Scientist: The target is an ABM domain-containing protein from Porphyromonadaceae, possibly just one domain of it, and the binder is a 65-residue minibinder.
Target sequence: MIRINVALRVKLENKEKLIEVLRELAVKSRQENGCIGYDIFSNMMEPDRLEIIETWANADVLETHRNTEHFIRLVPQMIALSEEKTTDKFTYEVI
Starting binder, our first template: QLPYLNAEEPATPAEERVVDRMSESELMAEHRRLERELAAAGGGARARRIAARRGYVVYRLMRLN

The predicted pose of the binder on its target:
Amino acid sequence: MIRINVALRVKLENKEKLIEVLRELAVKSRQENGCIGYDIFSNMMEPDRLEIIETWANADVLETHRNTEHFIRLVPQMIALSEEKTTDKFTYEVI
Amino acid sequence: QLPYLNAEEPATPAEERVVDRMSESELMAEHRRLERELAAAGGGARARRIAARRGYVVYRLMRLN
């Protein structure tokens, strides 16, 4: 399984718009085959920080995700609305 | 792959090599810089060249997701 954490910083004036983009991205991504989880979090201690926490079954489904219409349309909007973006990717063995 | 087709022209191979060495934080800073330059350019050939580089920067950022 692959875990992806995307940490975003946003100007507060753009936060509602970014959340709208992320909401659609999450709803459509959860419908994909091999999407185990796709959740959006607002940081309770830092109101200008959001985090996407994703879990994908394997690298093949993650590559398919990057080729979806919603990814190609919405991820550029997420990038444009964000001041900072940090991505961490983890793989771990299945027991 | 992920096609990025909004720019009228592609980034040059030399630009791609420069951008390919950037970290995620450098790509985000470059994206913001290019957005400001594009807004200031007003159109034309310069704007098309700026948009081409920005398109490749966005492509690289998308691949990190």
Every structure and every ranking here is the output of a prediction model, and no experiment has tested them. The first mutant is E24Y/M28Y, with both changes on the binder's helix 2. How does it do?

Colleague: Its predicted binding is far weaker, so the template stays as it is. In the template, binder E24 forms a salt bridge with target K85, hydrogen-bonds to T87 and lies against K85, T86 and T87. Binder M28 covers target S82, E84 and K85. The mutant's pose is too uncertain to read new contacts from. One likely factor is charge: tyrosine can't replace the acid that pairs with K85. M28Y changes at the same time, so the blame can't be divided.

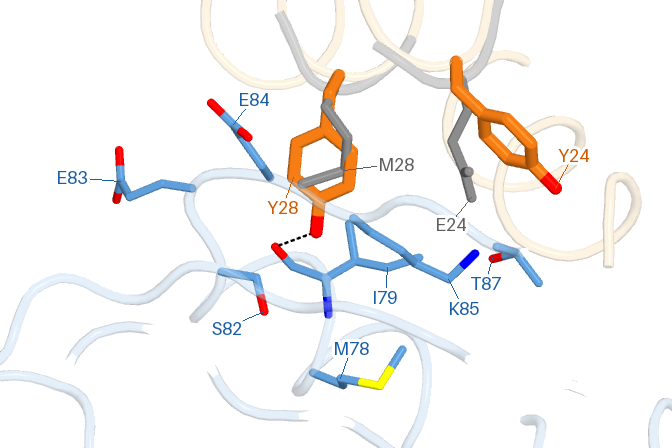
Close-up of E24Y and M28Y, with the old side chains in gray, the new ones in orange and target residues in blue, among them I79, E84, K85 and T87. In every panel, a dashed line is a polar contact in that particular model; some don't hold up in repeat predictions, and the text doesn't count them.

Scientist: Now helix 3 of the binder. What does L61A/L64R do?

Colleague: It comes out behind in the prediction, and the template is kept. Binder L61 packs against target I79, while its backbone hydrogen-bonds to K85. A61 keeps the backbone bond but loses the packing. At 64, the leucine's backbone bond to target K89 goes, and R64 only grazes K85 and T87. Binder M28 and V58 both move onto I79, without making up the difference. Alanine is probably too small to cover I79, though L64R may share the blame.

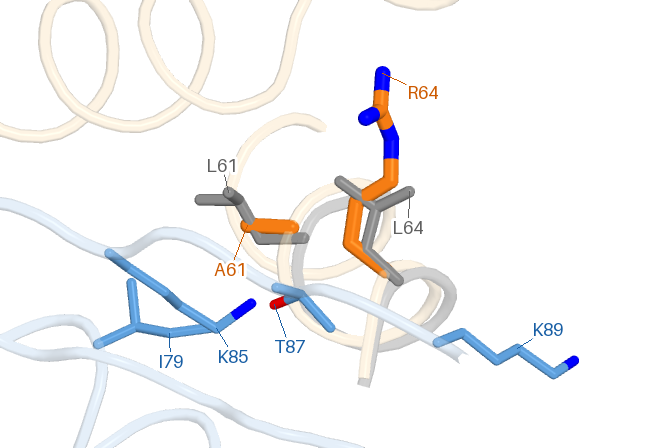
Close-up of L61A and L64R, with target residues I79, K85, T87 and K89.

Scientist: Next is N6E/G55A, one change in the loop near the start of the binder and one in helix 3.

Colleague: This mutant is a better predicted binder, so E6 and A55 are carried into the template. Neither position has a steady contact with the target, before or after. The one contact gained is elsewhere, where binder Y4 now rests on target I72. That is thin evidence, and the contacts don't really explain the gain.

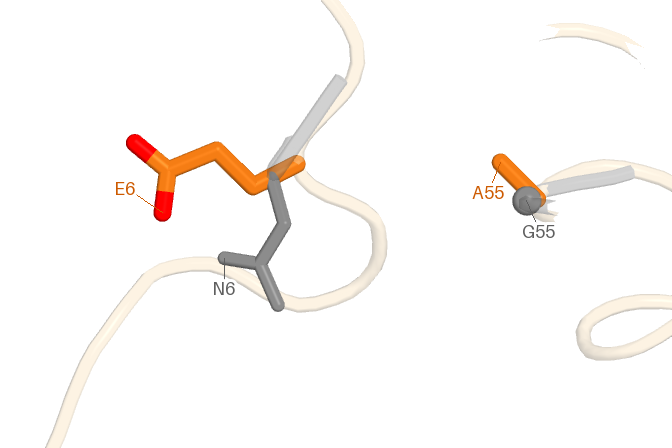
Close-up of N6E and G55A, with no target residue close enough to be drawn.

Scientist: With those two in place, what about E24R/N65R?

Colleague: Computed binding goes down sharply, and both changes are dropped. E24 still has its salt bridge with target K85 in the template. Binder N65, in the loop at the chain's end, packs on target F71 and hydrogen-bonds to K85. The mutant has no pose firm enough to show what replaces these contacts. Both new arginines are positive, as K85 is, so repulsion is a reasonable inference. Which of the two matters more is unknown.

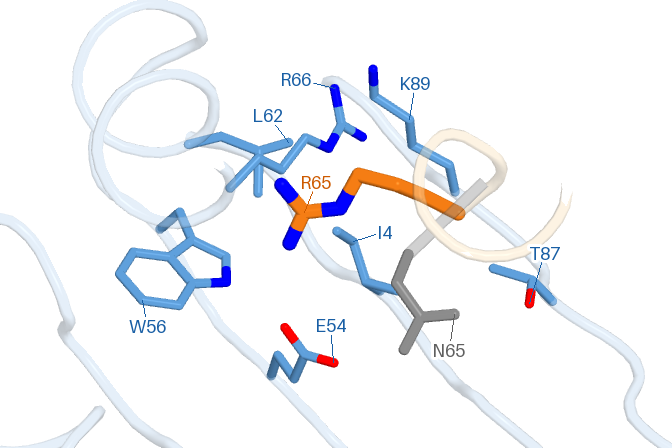
Close-up of N65R, with the mutant laid onto the template's pose and target residues including L62, R66, T87 and K89.

Scientist: And E24K/R63E, which flips the charge at two binder positions?

Colleague: Predicted affinity decreases, and the template doesn't change. The binder also settles into a different pose. K24 loses the whole set of contacts with target K85, T86 and T87 and comes only loosely near I79. Binder R63 had a salt bridge with the target's own E63. As a glutamate it pairs with target K89 instead. The likely reason is that the original charges already matched their neighbours, and one new salt bridge doesn't repay what is lost.

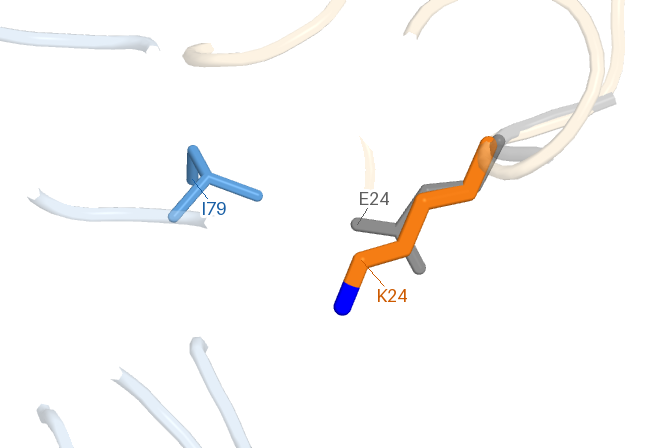
Close-up of E24K, with the template's binder laid onto the mutant's pose and target residue I79 drawn.

Scientist: Three changes together now: H31R on helix 2, with L61G and L64F on helix 3.

Colleague: The mutant is a poorer predicted binder, and none of the three is kept. R31 looks good by itself: it still packs on target I79 and A80, as H31 did, and its side chain adds hydrogen bonds to the backbone of I79, A80 and S82. But G61 has no side chain to lay on I79 and hardly reaches it. F64 stays at the fringe of K85 and T87, much as L64 was. The salt bridge between binder R63 and target E63 also disappears. The lost cover at 61 probably hurts, but three changes at once can't be untangled.

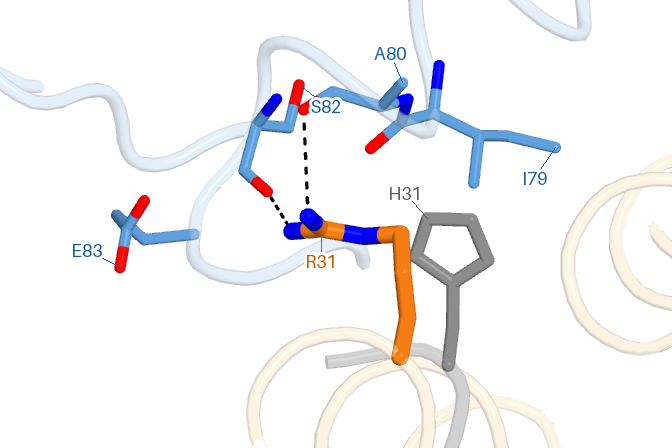
Close-up of H31R, with target residues I79, A80, S82 and E83.

Scientist: What about R17A/R54L, on helices 1 and 3?

Colleague: Predicted binding is about level with the template, so the template stays. Neither position has a steady contact with the target, with the old residue or the new one. Binder L5 does gain packing on target P76, yet the ranking hardly moves. Removing two positive charges this far from the contacts seems to matter little.

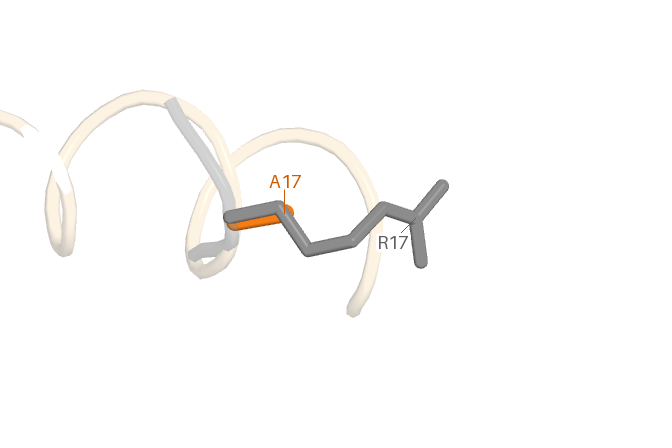
Close-up of R17A, with no target residue close enough to be drawn.

Scientist: L61V/R63K looks mild, since both residues keep their general character. Is it?

Colleague: No, predicted binding is much weaker, and the template holds. V61 still packs on target I79 and also touches K85, but the backbone hydrogen bond to K85 is gone. K63 keeps the positive charge, yet it sits only loosely near target E63, R66 and K89, without the salt bridge to E63. Binder M62 also loses its hold on I72. So a positive charge at 63 is apparently not enough by itself. The size of the drop is more than these contacts explain.

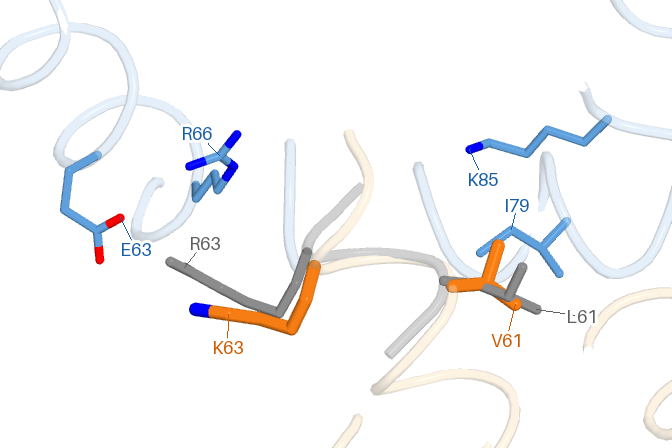
Close-up of L61V and R63K, with target residues E63, R66, I79 and K85.

Scientist: Then H31F/E35D/R53V, with two changes on helix 2 and one on helix 3.

Colleague: This one comes out ahead in the prediction, and F31, D35 and V53 join the template. Only position 31 touches the target. H31 packed on I79 and A80, and F31 packs on A80 alone. Around it, binder L2 packs on I72, L5 on P76, and Y4 shifts from I72 to A80. A nonpolar ring plausibly suits this greasy patch better than histidine does, but the three changes were never separated.

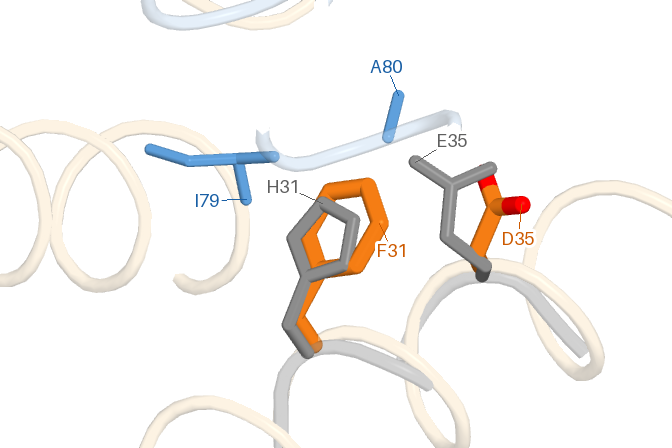
Close-up of H31F and E35D, with target residues I79 and A80.

Scientist: From that template, how does V58R/L64I fare?

Colleague: Computed binding drops a long way, and neither change is kept. Binder V58 packs on target P76. R58 touches P76 and I79, and I64 gains packing on T87 while keeping its backbone bond to K89. On paper that is more contact. Meanwhile the binder's first loop loses its grip: L2 comes off I72, and Y4 comes off P76 and A80. Arginine is much bigger than valine, so it may crowd that loop away.

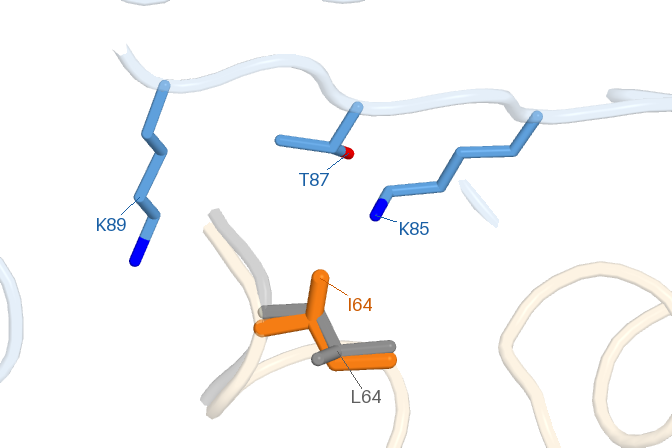
Close-up of L64I, with target residues K85, T87 and K89.

Scientist: P3R/R63A next, one in the first loop and one on helix 3.

Colleague: Its predicted binding is weaker, and the template is unchanged. Position 3 has no steady target contact either way. A63 can't form the salt bridge with target E63 and only skims R66 and K89. Binder L2 also leaves I72, and the backbone bond from L61 to K85 is lost. The missing charge at 63 is a likely part of the cause, with P3R as a possible contributor.

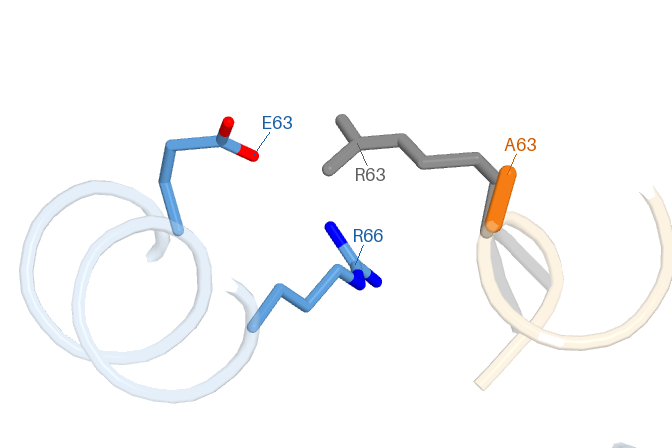
Close-up of R63A, with target residues E63 and R66.

Scientist: What does A51K/Y59L do on helix 3?

Colleague: Predicted affinity increases, and K51 and L59 enter the template. Neither residue has a steady contact with the target, old or new. The listed contacts even shrink: L61 loses its backbone bond to K85, and M62 loses V75. Nothing at the interface accounts for the gain.

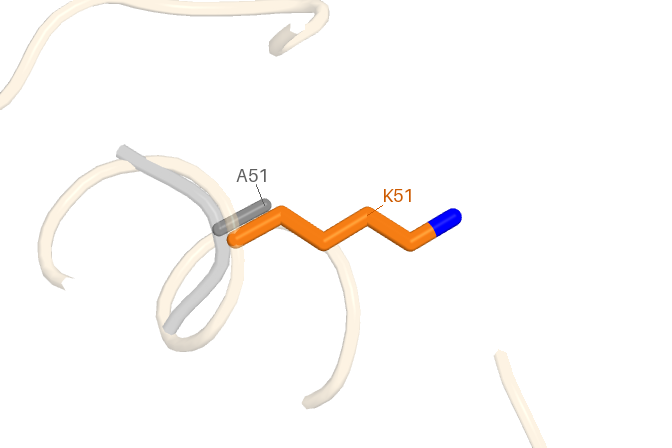
Close-up of A51K, with no target residue close enough to be drawn.

Scientist: Now L61E/R63H, which puts an acid close to target K85.

Colleague: The mutant falls behind the template in the prediction, so it is set aside. E61 does form a salt bridge with K85, and it still packs on I79. H63, however, only brushes R66 and K89, and the salt bridge to target E63 is gone. The new ion pair doesn't cover the cost, perhaps because a charged side chain suits nonpolar I79 less well than leucine.

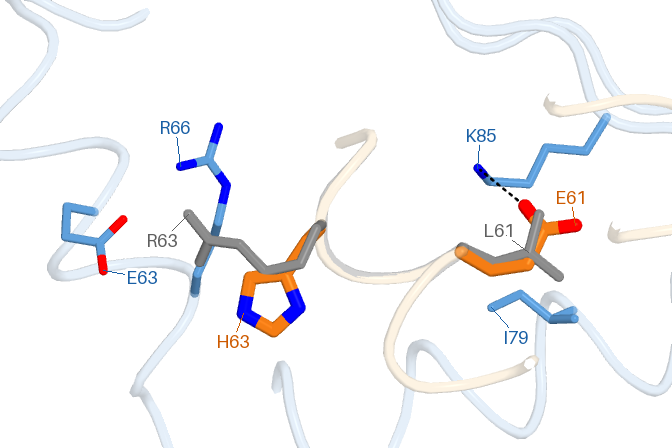
Close-up of L61E and R63H, with target residues E63, R66, I79 and K85.

Scientist: And L2W/F31M?

Colleague: Predicted binding is far weaker, and L2 and F31 stay. In the template, binder L2 packs on target I72 and R73. W2 sits on Q77 instead. M31 keeps A80 and adds I79, so position 31 loses no contact. Tryptophan is probably too large for the place leucine fills, though F31M can't be cleared.

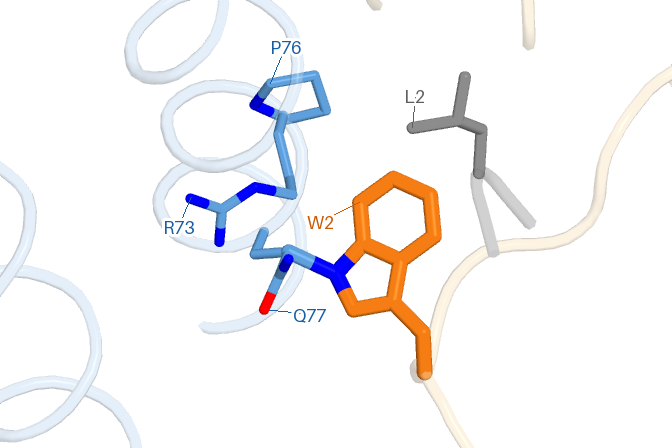
Close-up of L2W, with the template's binder laid onto the mutant's pose and target residues R73, P76 and Q77.

Scientist: How about Y4M/L61Y?

Colleague: This is a much poorer predicted binder, and the template stands. Binder Y4 packs on target P76 and A80, and L61 on I79. No trustworthy pose comes out for the mutant, so its contacts can't be compared. Y4M gives up an aromatic ring and L61Y adds a bulky one; either could matter.

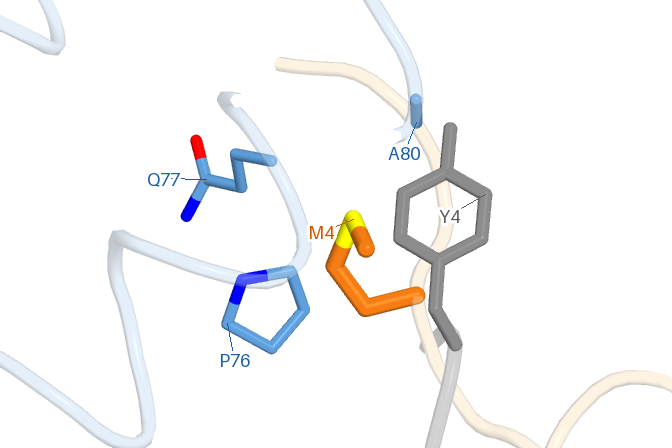
Close-up of Y4M, with the mutant laid onto the template's pose and target residues P76, Q77 and A80.

Scientist: And L2F/V58L, two nonpolar swaps?

Colleague: Computed binding goes down by a large margin, and both changes are dropped. F2 leaves I72 and R73 for P76 and Q77. L58 keeps P76 and adds I79. But Y4 and L5 both lose P76, and M62 loses I72. Both new side chains are larger than the old ones, so crowding is again the likely reason.

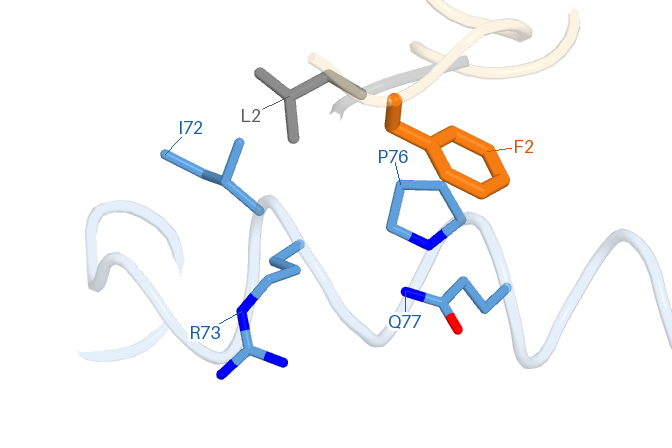
Close-up of L2F, with target residues I72, R73, P76 and Q77.

Scientist: So where does the template end up?

Colleague: It carries N6E, H31F, E35D, A51K, R53V, G55A and Y59L, and it is predicted to bind far better than the starting design.
Best design: QLPYLEAEEPATPAEERVVDRMSESELMAEFRRLDRELAAAGGGARARRIKAVRAYVVLRLMRLN

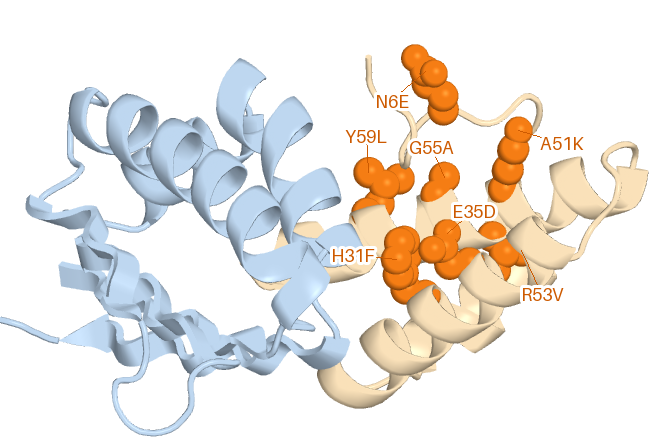
The whole complex, with the target in pale blue, the binder in pale orange and the side chains that differ from the start as orange spheres.

Scientist: What does this target want from a binder, then?

Colleague: The predictions favor a nonpolar surface against the target's helix, framed by a few well-placed charged and polar groups. On the binder, L2 covers target I72 and R73, Y4 covers P76 and A80, L5 and V58 cover P76, L61 covers I79, and M62 covers F71, I72 and P76. Fit matters as much as greasiness. Larger residues at 2 and 58 fall far behind, and at 61 alanine, glycine, valine, glutamate and tyrosine all lose to leucine, though always alongside other changes. At 31, phenylalanine arrives with a gain, while arginine and methionine appear in mutants that fall behind.

For charge, keep an acid at 24 facing K85; tyrosine, arginine and lysine there all do worse. Keep arginine at 63 for target E63, since glutamate, lysine, alanine and histidine all lose that salt bridge. M28 and N65 also make several contacts, and the one swap tried at each goes badly in a pair.

Avoid positive charge near K85, and don't count contacts as proof: several mutants gain a salt bridge or new packing and still rank lower. Finally, six of the seven changes kept touch nothing on the target, so positions away from the interface are worth exploring, even though the contacts can't say why they help.